Editing a minibinder against an HTH hxlR-type protein

Our target is an HTH hxlR-type domain-containing protein from unclassified Theionarchaea, or possibly one domain of it.

Target sequence: MEDTQEKEPLKILFSKGTKEMLAFTVEKGAVRHKDLLQFGNPHLVNGRLQYLYSHGLLQHHFVKDDARREWYEPTEKGRKVLTCMLYLEEVVVRDFAGPCHVLAGDR

Starting binder sequence: WSDDDEEEERFRRLLKRFLKVIKRLAKRDRERYRRAIRQFREFVELIFGDADEDDGDDDDDDLAELLRMYREFQRLD

In silico complex, binder last:
Amino acid sequence: MEDTQEKEPLKILFSKGTKEMLAFTVEKGAVRHKDLLQFGNPHLVNGRLQYLYSHGLLQHHFVKDDARREWYEPTEKGRKVLTCMLYLEEVVVRDFAGPCHVLAGDR
Amino acid sequence: WSDDDEEEERFRRLLKRFLKVIKRLAKRDRERYRRAIRQFREFVELIFGDADEDDGDDDDDDLAELLRMYREFQRLD
């Protein structure tokens, strides 16, 4: 296997669909492969899932006799990674938009 | 269209924007700067698992690590 893919795990994490799939799984608590197809085609979703569980962000569960009972749950590591990803994006959005957004003031 | 190329560009843009914000925070809001750097370091540690315990509390060390990561991604064009 080429080592090139392992050099850029952050790139895959921020790739299309990955954050959305991780966030959705954390929100729902448990999801199946078909629930994730809203974020991409099966090839994309499969690749992102392989990344997520191989790095310990999701746990893969299945019933040996019934492939239809297969699902993914977030790990504690996965929740922390998602929190960090959202924070990084919030820092960018908040400072890029500037303090003026708070002038609406009514919450 | 290569999905890998598009996703690499998206990540590079995020890092570039994050670095610009971090540099501004370092001058204007040291508390948010330190928090952002710590969160980024924790994030890298969670993903790569190669951040050993570093008892250094020097903010410049964390910034240098961020800049090194940014340069690393730029070189992988």

No experiment stands behind the structures or outcomes here; all are predictions.

We begin with L14N/I47V. Leu14, in the binder's first helix, rests on target Phe14, Glu89 and Val92, while Ile47, in its second, meets target Pro9, Leu10, Leu13 and Val81. Predicted affinity is lower, so the starting design remains our baseline. No reliable pose emerges. A polar amide and a shorter side chain may both cover these greasy patches poorly.

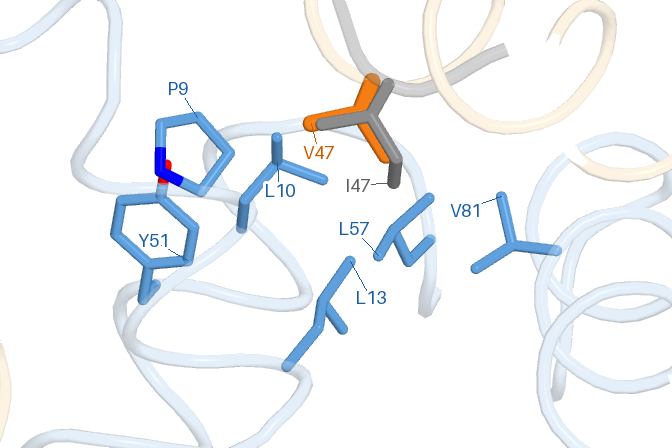
I47V near target Pro9, Leu10, Leu13 and Val81, with the old side chain gray, the new one orange and target residues blue. Each close-up shows one of several predicted models, with close polar atoms joined by dashes; the text counts only contacts that most of the models share.

Next comes E7R/L14Q/R17I, all in the first helix. Glu7 touches target Ser15 and hydrogen-bonds to the backbone of Lys16, Leu14 sits as before, and Arg17 leans on target Val92. The edits are expected to hurt, and we drop them. The binder's placement is again uncertain. Position 14 has turned polar once more, though arginine near the target's lysines could also be responsible.

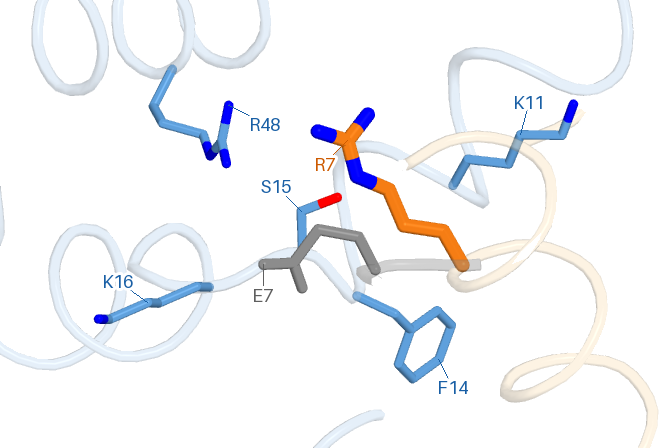
E7R beside target Lys11, Ser15 and Lys16.

In F18I/F40L, both binder phenylalanines start against target Leu88, with Phe18 also reaching Val91 and Val92. This pair is predicted to destabilize the complex and is set aside. There is no trustworthy pose to inspect, but shrinking both side chains might leave that patch underfilled.

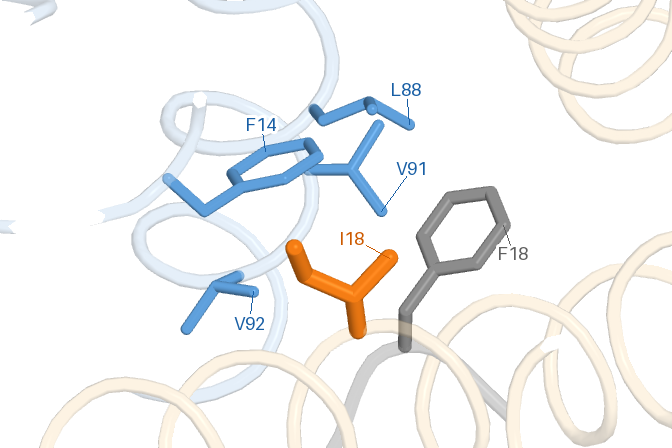
F18I facing target Leu88, Val91 and Val92.

Now take L46W/F48V. Binder Leu46 lies against target Lys80 and Val81 and makes a backbone hydrogen bond to Lys77; binder Phe48 covers target Pro9 and Leu10. We expect reduced affinity and keep the baseline. The binding geometry is unresolved. Tryptophan may be too bulky here, although this design cannot separate the edits.

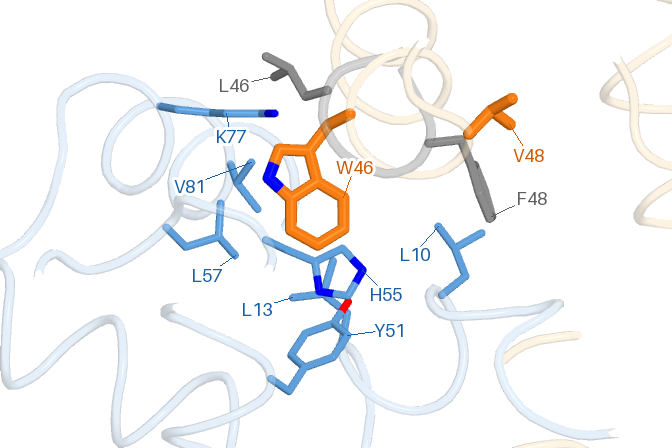
L46W/F48V with target Leu10, Leu13, Lys77 and Val81.

L14F/I47L returns to the binder's Leu14, on target Phe14, Glu89 and Val92, and its Ile47, on the patch around target Leu10. Predicted affinity is higher, and this becomes the baseline. The new phenylalanine keeps the old partners and adds target Leu88, while Leu47 holds Pro9, Leu10 and Leu13 but loses Val81. The ring plausibly fills its hydrophobic site better, though either edit could contribute.

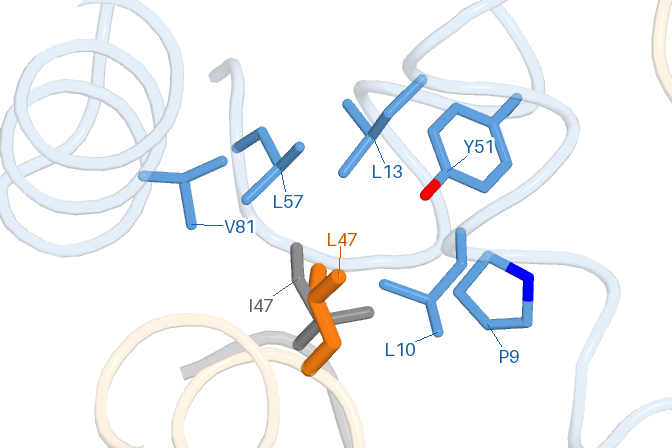
I47L among target Pro9, Leu10, Leu13 and Val81.

Consider F11M/F48V. Binder Phe11 contacts target Leu10, Lys11 and Phe14, and binder Phe48 now contacts target Lys7, Pro9 and Leu10. The pair is expected to enhance affinity, so we carry it forward. Met11 retains the ring's partners and adds target Lys7, while Val48 touches only target Glu6. Flexible methionine may fit this surface more comfortably. Since F48V is tolerated here, tryptophan becomes the likelier culprit in L46W/F48V.

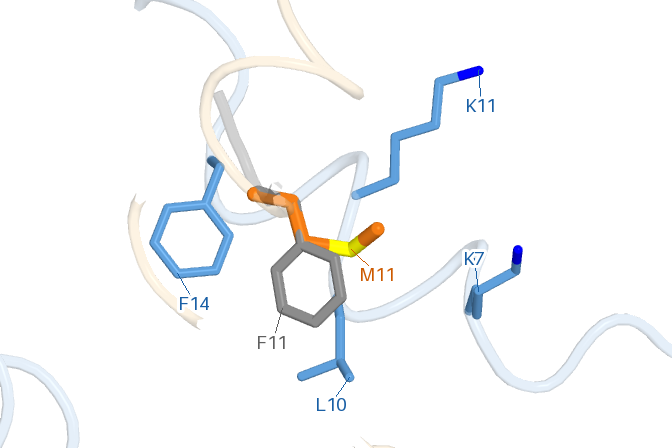
F11M against target Lys7, Leu10, Lys11 and Phe14.

Our next design is E7A/F18L/Q39T. On the target, Glu7 touches Lys11 and Ser15, Phe18 touches Leu88, Val91 and Val92, and Gln39 touches Tyr87. These edits are predicted to stabilize the complex and join the baseline. Ala7 keeps its neighbors, Leu18 gives up Val91, and Thr39 adds Cys84 and Leu88. Binder Asp3 and Asp4 also gain salt bridges to target Arg48 and Lys11, respectively. Threonine's methyl group may suit the hydrophobic surface, but the credit cannot be divided.

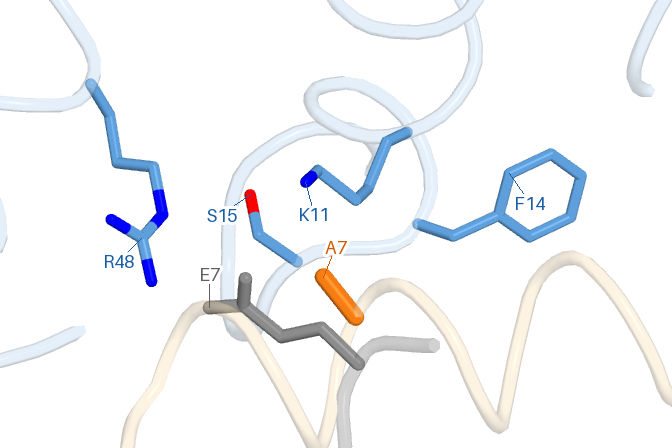
E7A near target Lys11, Phe14, Ser15 and Arg48.

With K20N/L47A, we change a lysine resting on target Phe96 and a leucine now against target Leu10, Leu13 and Val81. Predicted affinity hardly moves, and the baseline stands. Asn20 has no lasting partner and Ala47 only grazes its patch, suggesting that neither original contact is essential in this setting.

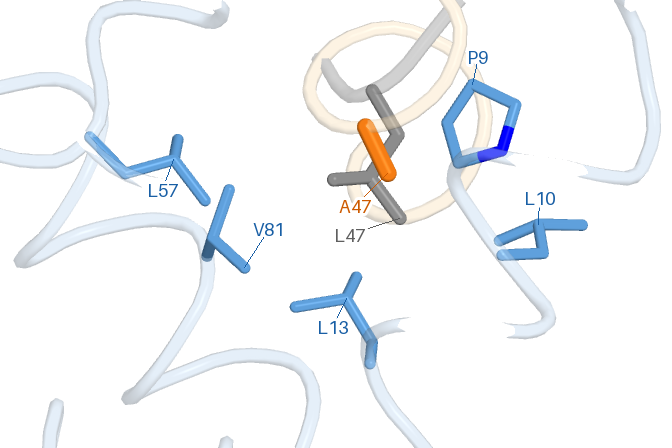
L47A opposite target Pro9, Leu10, Leu13 and Val81.

In R10K/E42V, binder Arg10 starts on target Phe14 and binder Glu42 on target Cys84. The pair is expected neither to help nor to hurt, so we leave it. Both replacements keep those contacts, which may need only a little hydrocarbon surface.

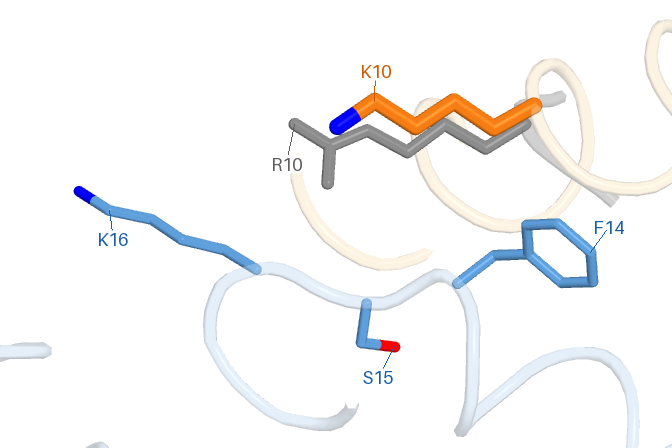
R10K beside target Phe14, Ser15 and Lys16.

E65M changes a glutamate in the binder's third helix that has no regular contact with the target. Expected affinity is about the same, and we retain glutamate. Methionine finds no partner either, which probably explains the indifference.

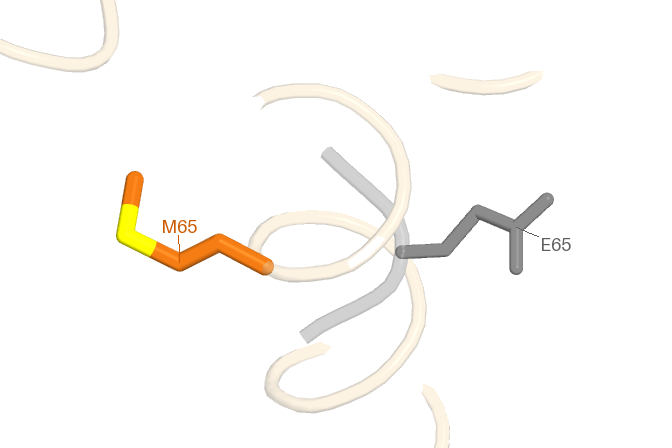
E65M, with the old binder laid onto the new pose and no target residue close enough to draw.

A7G/D57G alters the alanine against target Lys11 and Ser15, along with a loop aspartate that has no stable target contact. Predicted stability is essentially unchanged, and neither edit is kept. Gly7 only brushes the target and binder Asp4 loses its salt bridge, while binder Leu47 picks up target Pro9. These shifts may be minor or may offset each other.

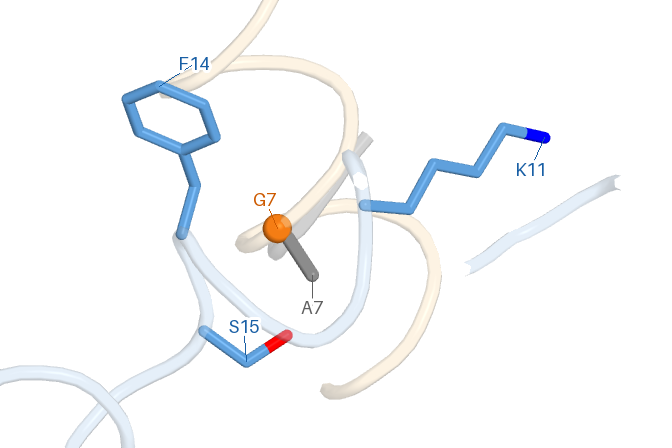
A7G near target Lys11, Phe14 and Ser15.

Then we have R41G, in the binder's second helix, where the arginine makes no persistent contact with the target. The edit is expected to help, giving us a new baseline. Glycine makes no such contact either, so the contacts do not explain this result.

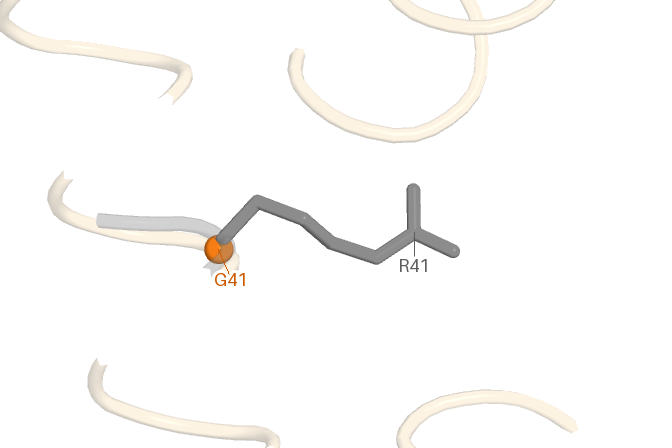
R41G, with no target residue near enough to show.

Now for F14M/A36K. The binder's Phe14 nestles among target Phe14, Leu88, Glu89 and Val92, while its Ala36 just grazes target Tyr87 and Leu88. Predicted affinity is far lower, and we discard both edits. No dependable pose is found. Losing the ring may loosen the packing, or a long, charged lysine may crowd a spot that suits alanine. Since leucine works at 14 in the starting design, we should not blame methionine alone.

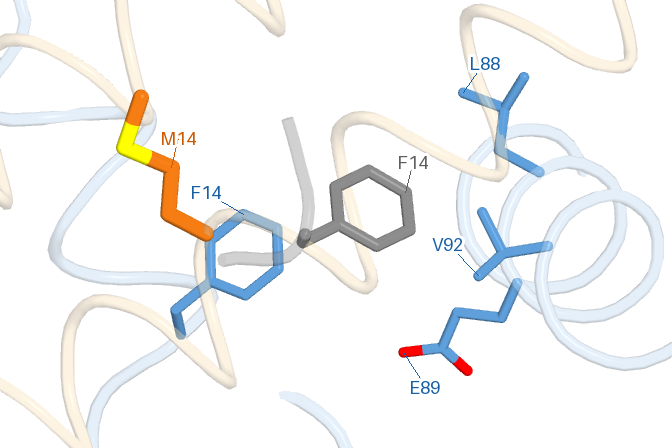
F14M laid onto the earlier design's pose, with target Phe14, Leu88, Glu89 and Val92.

E8L replaces a first-helix glutamate that lies against target Lys11. It is expected to leave affinity much as it was, and is not adopted. Leucine touches the same lysine, so a negative charge seems unnecessary here.

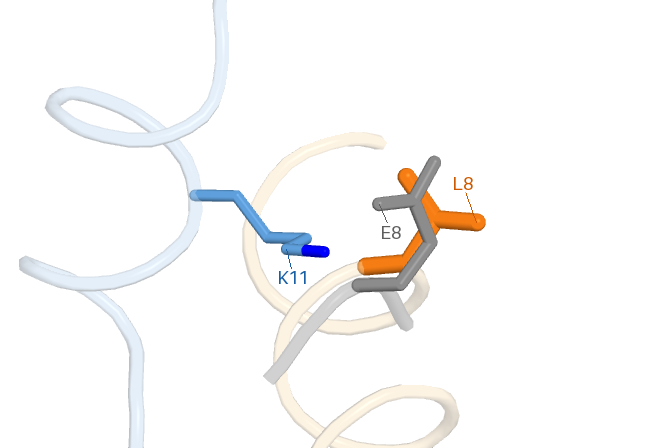
E8L next to target Lys11.

Take F43A/L47Y. Binder Phe43 spans target Leu10, Leu13, Val81, Cys84, Met85 and Leu88, and binder Leu47 shares Leu10, Leu13 and Val81 with it. The design is predicted to destabilize the complex, so the baseline holds. Ala43 retains only Cys84. Tyr47 reaches toward target His55 and Leu57 and hydrogen-bonds to the backbone of Pro9, but these gains probably cannot replace the lost ring at the center of the interface.

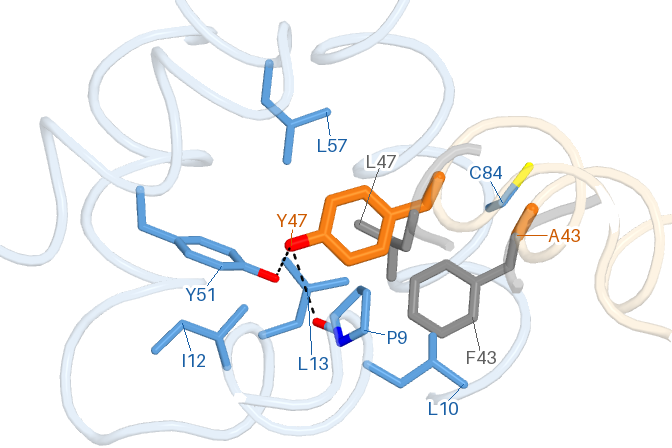
L47Y/F43A with target Pro9, Leu10, Leu13, Leu57 and Cys84.

D3V/R32Y/L63S touches all three binder helices. Asp3 forms a salt bridge with target Arg48, Arg32 forms one with target Asp95 while sitting near the like-charged Arg94, and Leu63 rests on target Lys7 and Leu10. Together the edits are expected to reduce affinity, and we pass on them. Val3 meets target Ser15 and Tyr32 lies along target Tyr87, Val91 and Arg94, but Ser63 loses touch. Binder Lys20 and Val21 also leave target Phe96. The lost salt bridges and hydrophobic cover may outweigh the new packing.

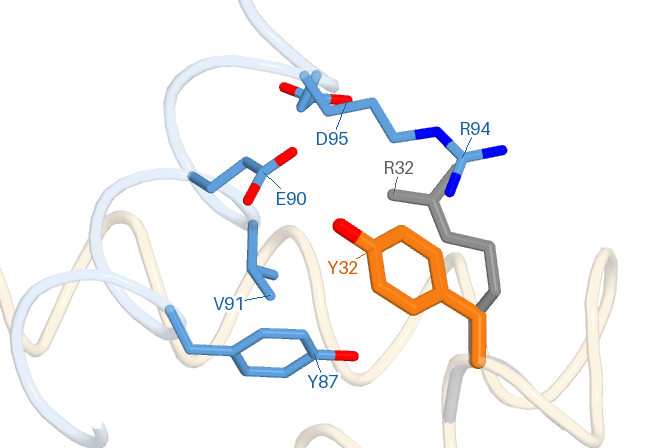
R32Y near target Tyr87, Val91, Arg94 and Asp95.

In V21A/I22V/E31R, only Val21 has steady target partners beforehand, namely Asp95 and Phe96. Predicted affinity stays level, and so does our baseline. Ala21 trades Phe96 for Val91, the other replacements stay clear of the target, and binder Arg24 takes over from Arg32 in the salt bridge to target Asp95. This edge appears able to rearrange cheaply.

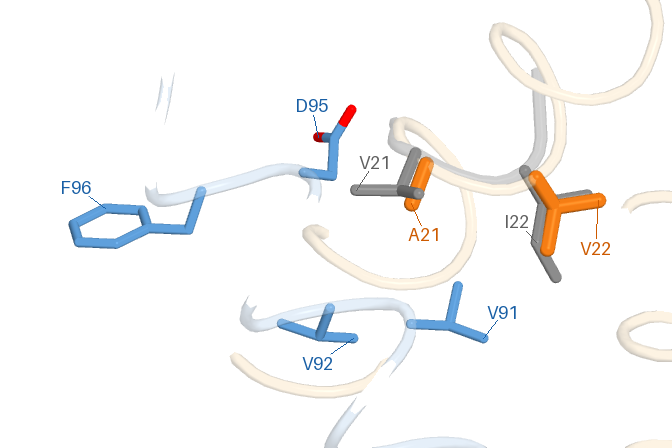
V21A/I22V with target Val91, Val92, Asp95 and Phe96.

E31R/R32L pairs the noncontacting Glu31 with Arg32, which sits by target Arg94 and Asp95. We expect no real change in affinity and keep neither edit. Arg31 finds no partner, and Leu32 only skims target Tyr87. Losing an attraction and a repulsion together may roughly cancel, which also suggests that losing Arg32 does not by itself explain D3V/R32Y/L63S.

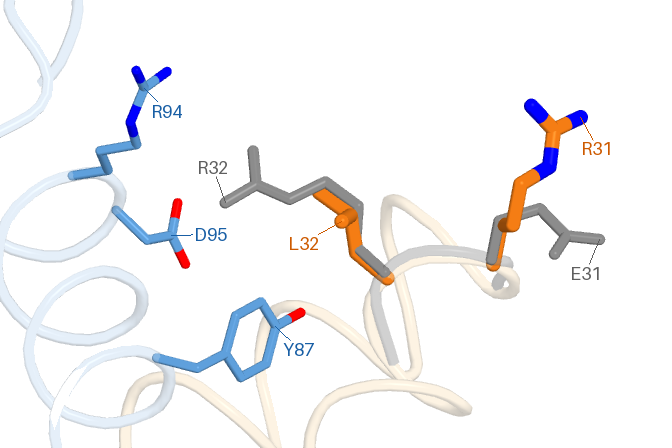
R32L/E31R near target Tyr87, Arg94 and Asp95.

D4E lengthens a binder aspartate that forms a salt bridge with target Lys11 and lies near target Glu8. The complex is predicted to be about as stable, and the baseline stays. Glutamate makes only glancing contact with Lys11, again suggesting that this bridge contributes little.

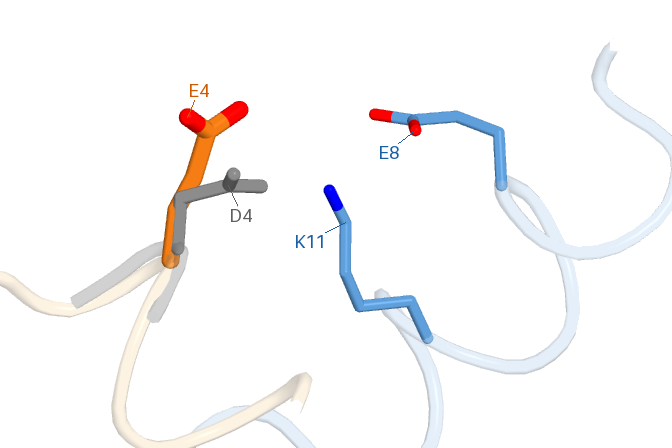
D4E with target Glu8 and Lys11.

The best design overall is therefore the one reached with R41G, carrying E7A/F11M/L14F/F18L/Q39T/R41G/I47L/F48V. Its interface is confidently modelled, and its predicted affinity is far higher than at the start.

Final binder sequence: WSDDDEAEERMRRFLKRLLKVIKRLAKRDRERYRRAIRTFGEFVELLVGDADEDDGDDDDDDLAELLRMYREFQRLD

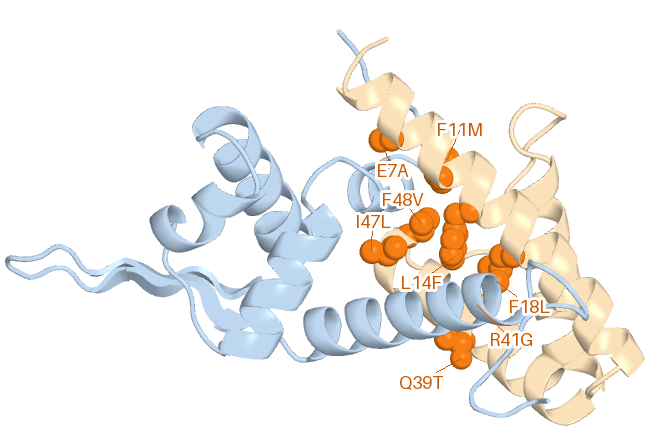
The whole final complex, with the target pale blue, the binder pale orange and side chains that differ from the start as orange spheres.

So what does this target want? The predictions favor hydrophobic cover from the binder's first two helices over target Leu10, Leu13, Phe14, Val81, Cys84, Met85, Leu88 and Val92. On the first helix, that means phenylalanine at 14, flanked by methionine at 11 and leucine at 18. On the second, it means phenylalanine at 43, supported by threonine at 39, phenylalanine at 40 and leucine at 46. Most of these preferences are inferred from combined edits. Glycine at 41 is favored on its own, for no reason visible in the contacts.

Binder positions 4, 7, 8, 10, 20, 21, 32 and 42 look more forgiving, and 47 accepts alanine as well as leucine. The predictions argue for avoiding polar amides at 14, alanine at 43, tryptophan at 46 and shrinking 18 and 40 together. They also warrant caution about stripping the contacts at 3 and 63 together, and count most strongly against methionine at 14 combined with lysine at 36.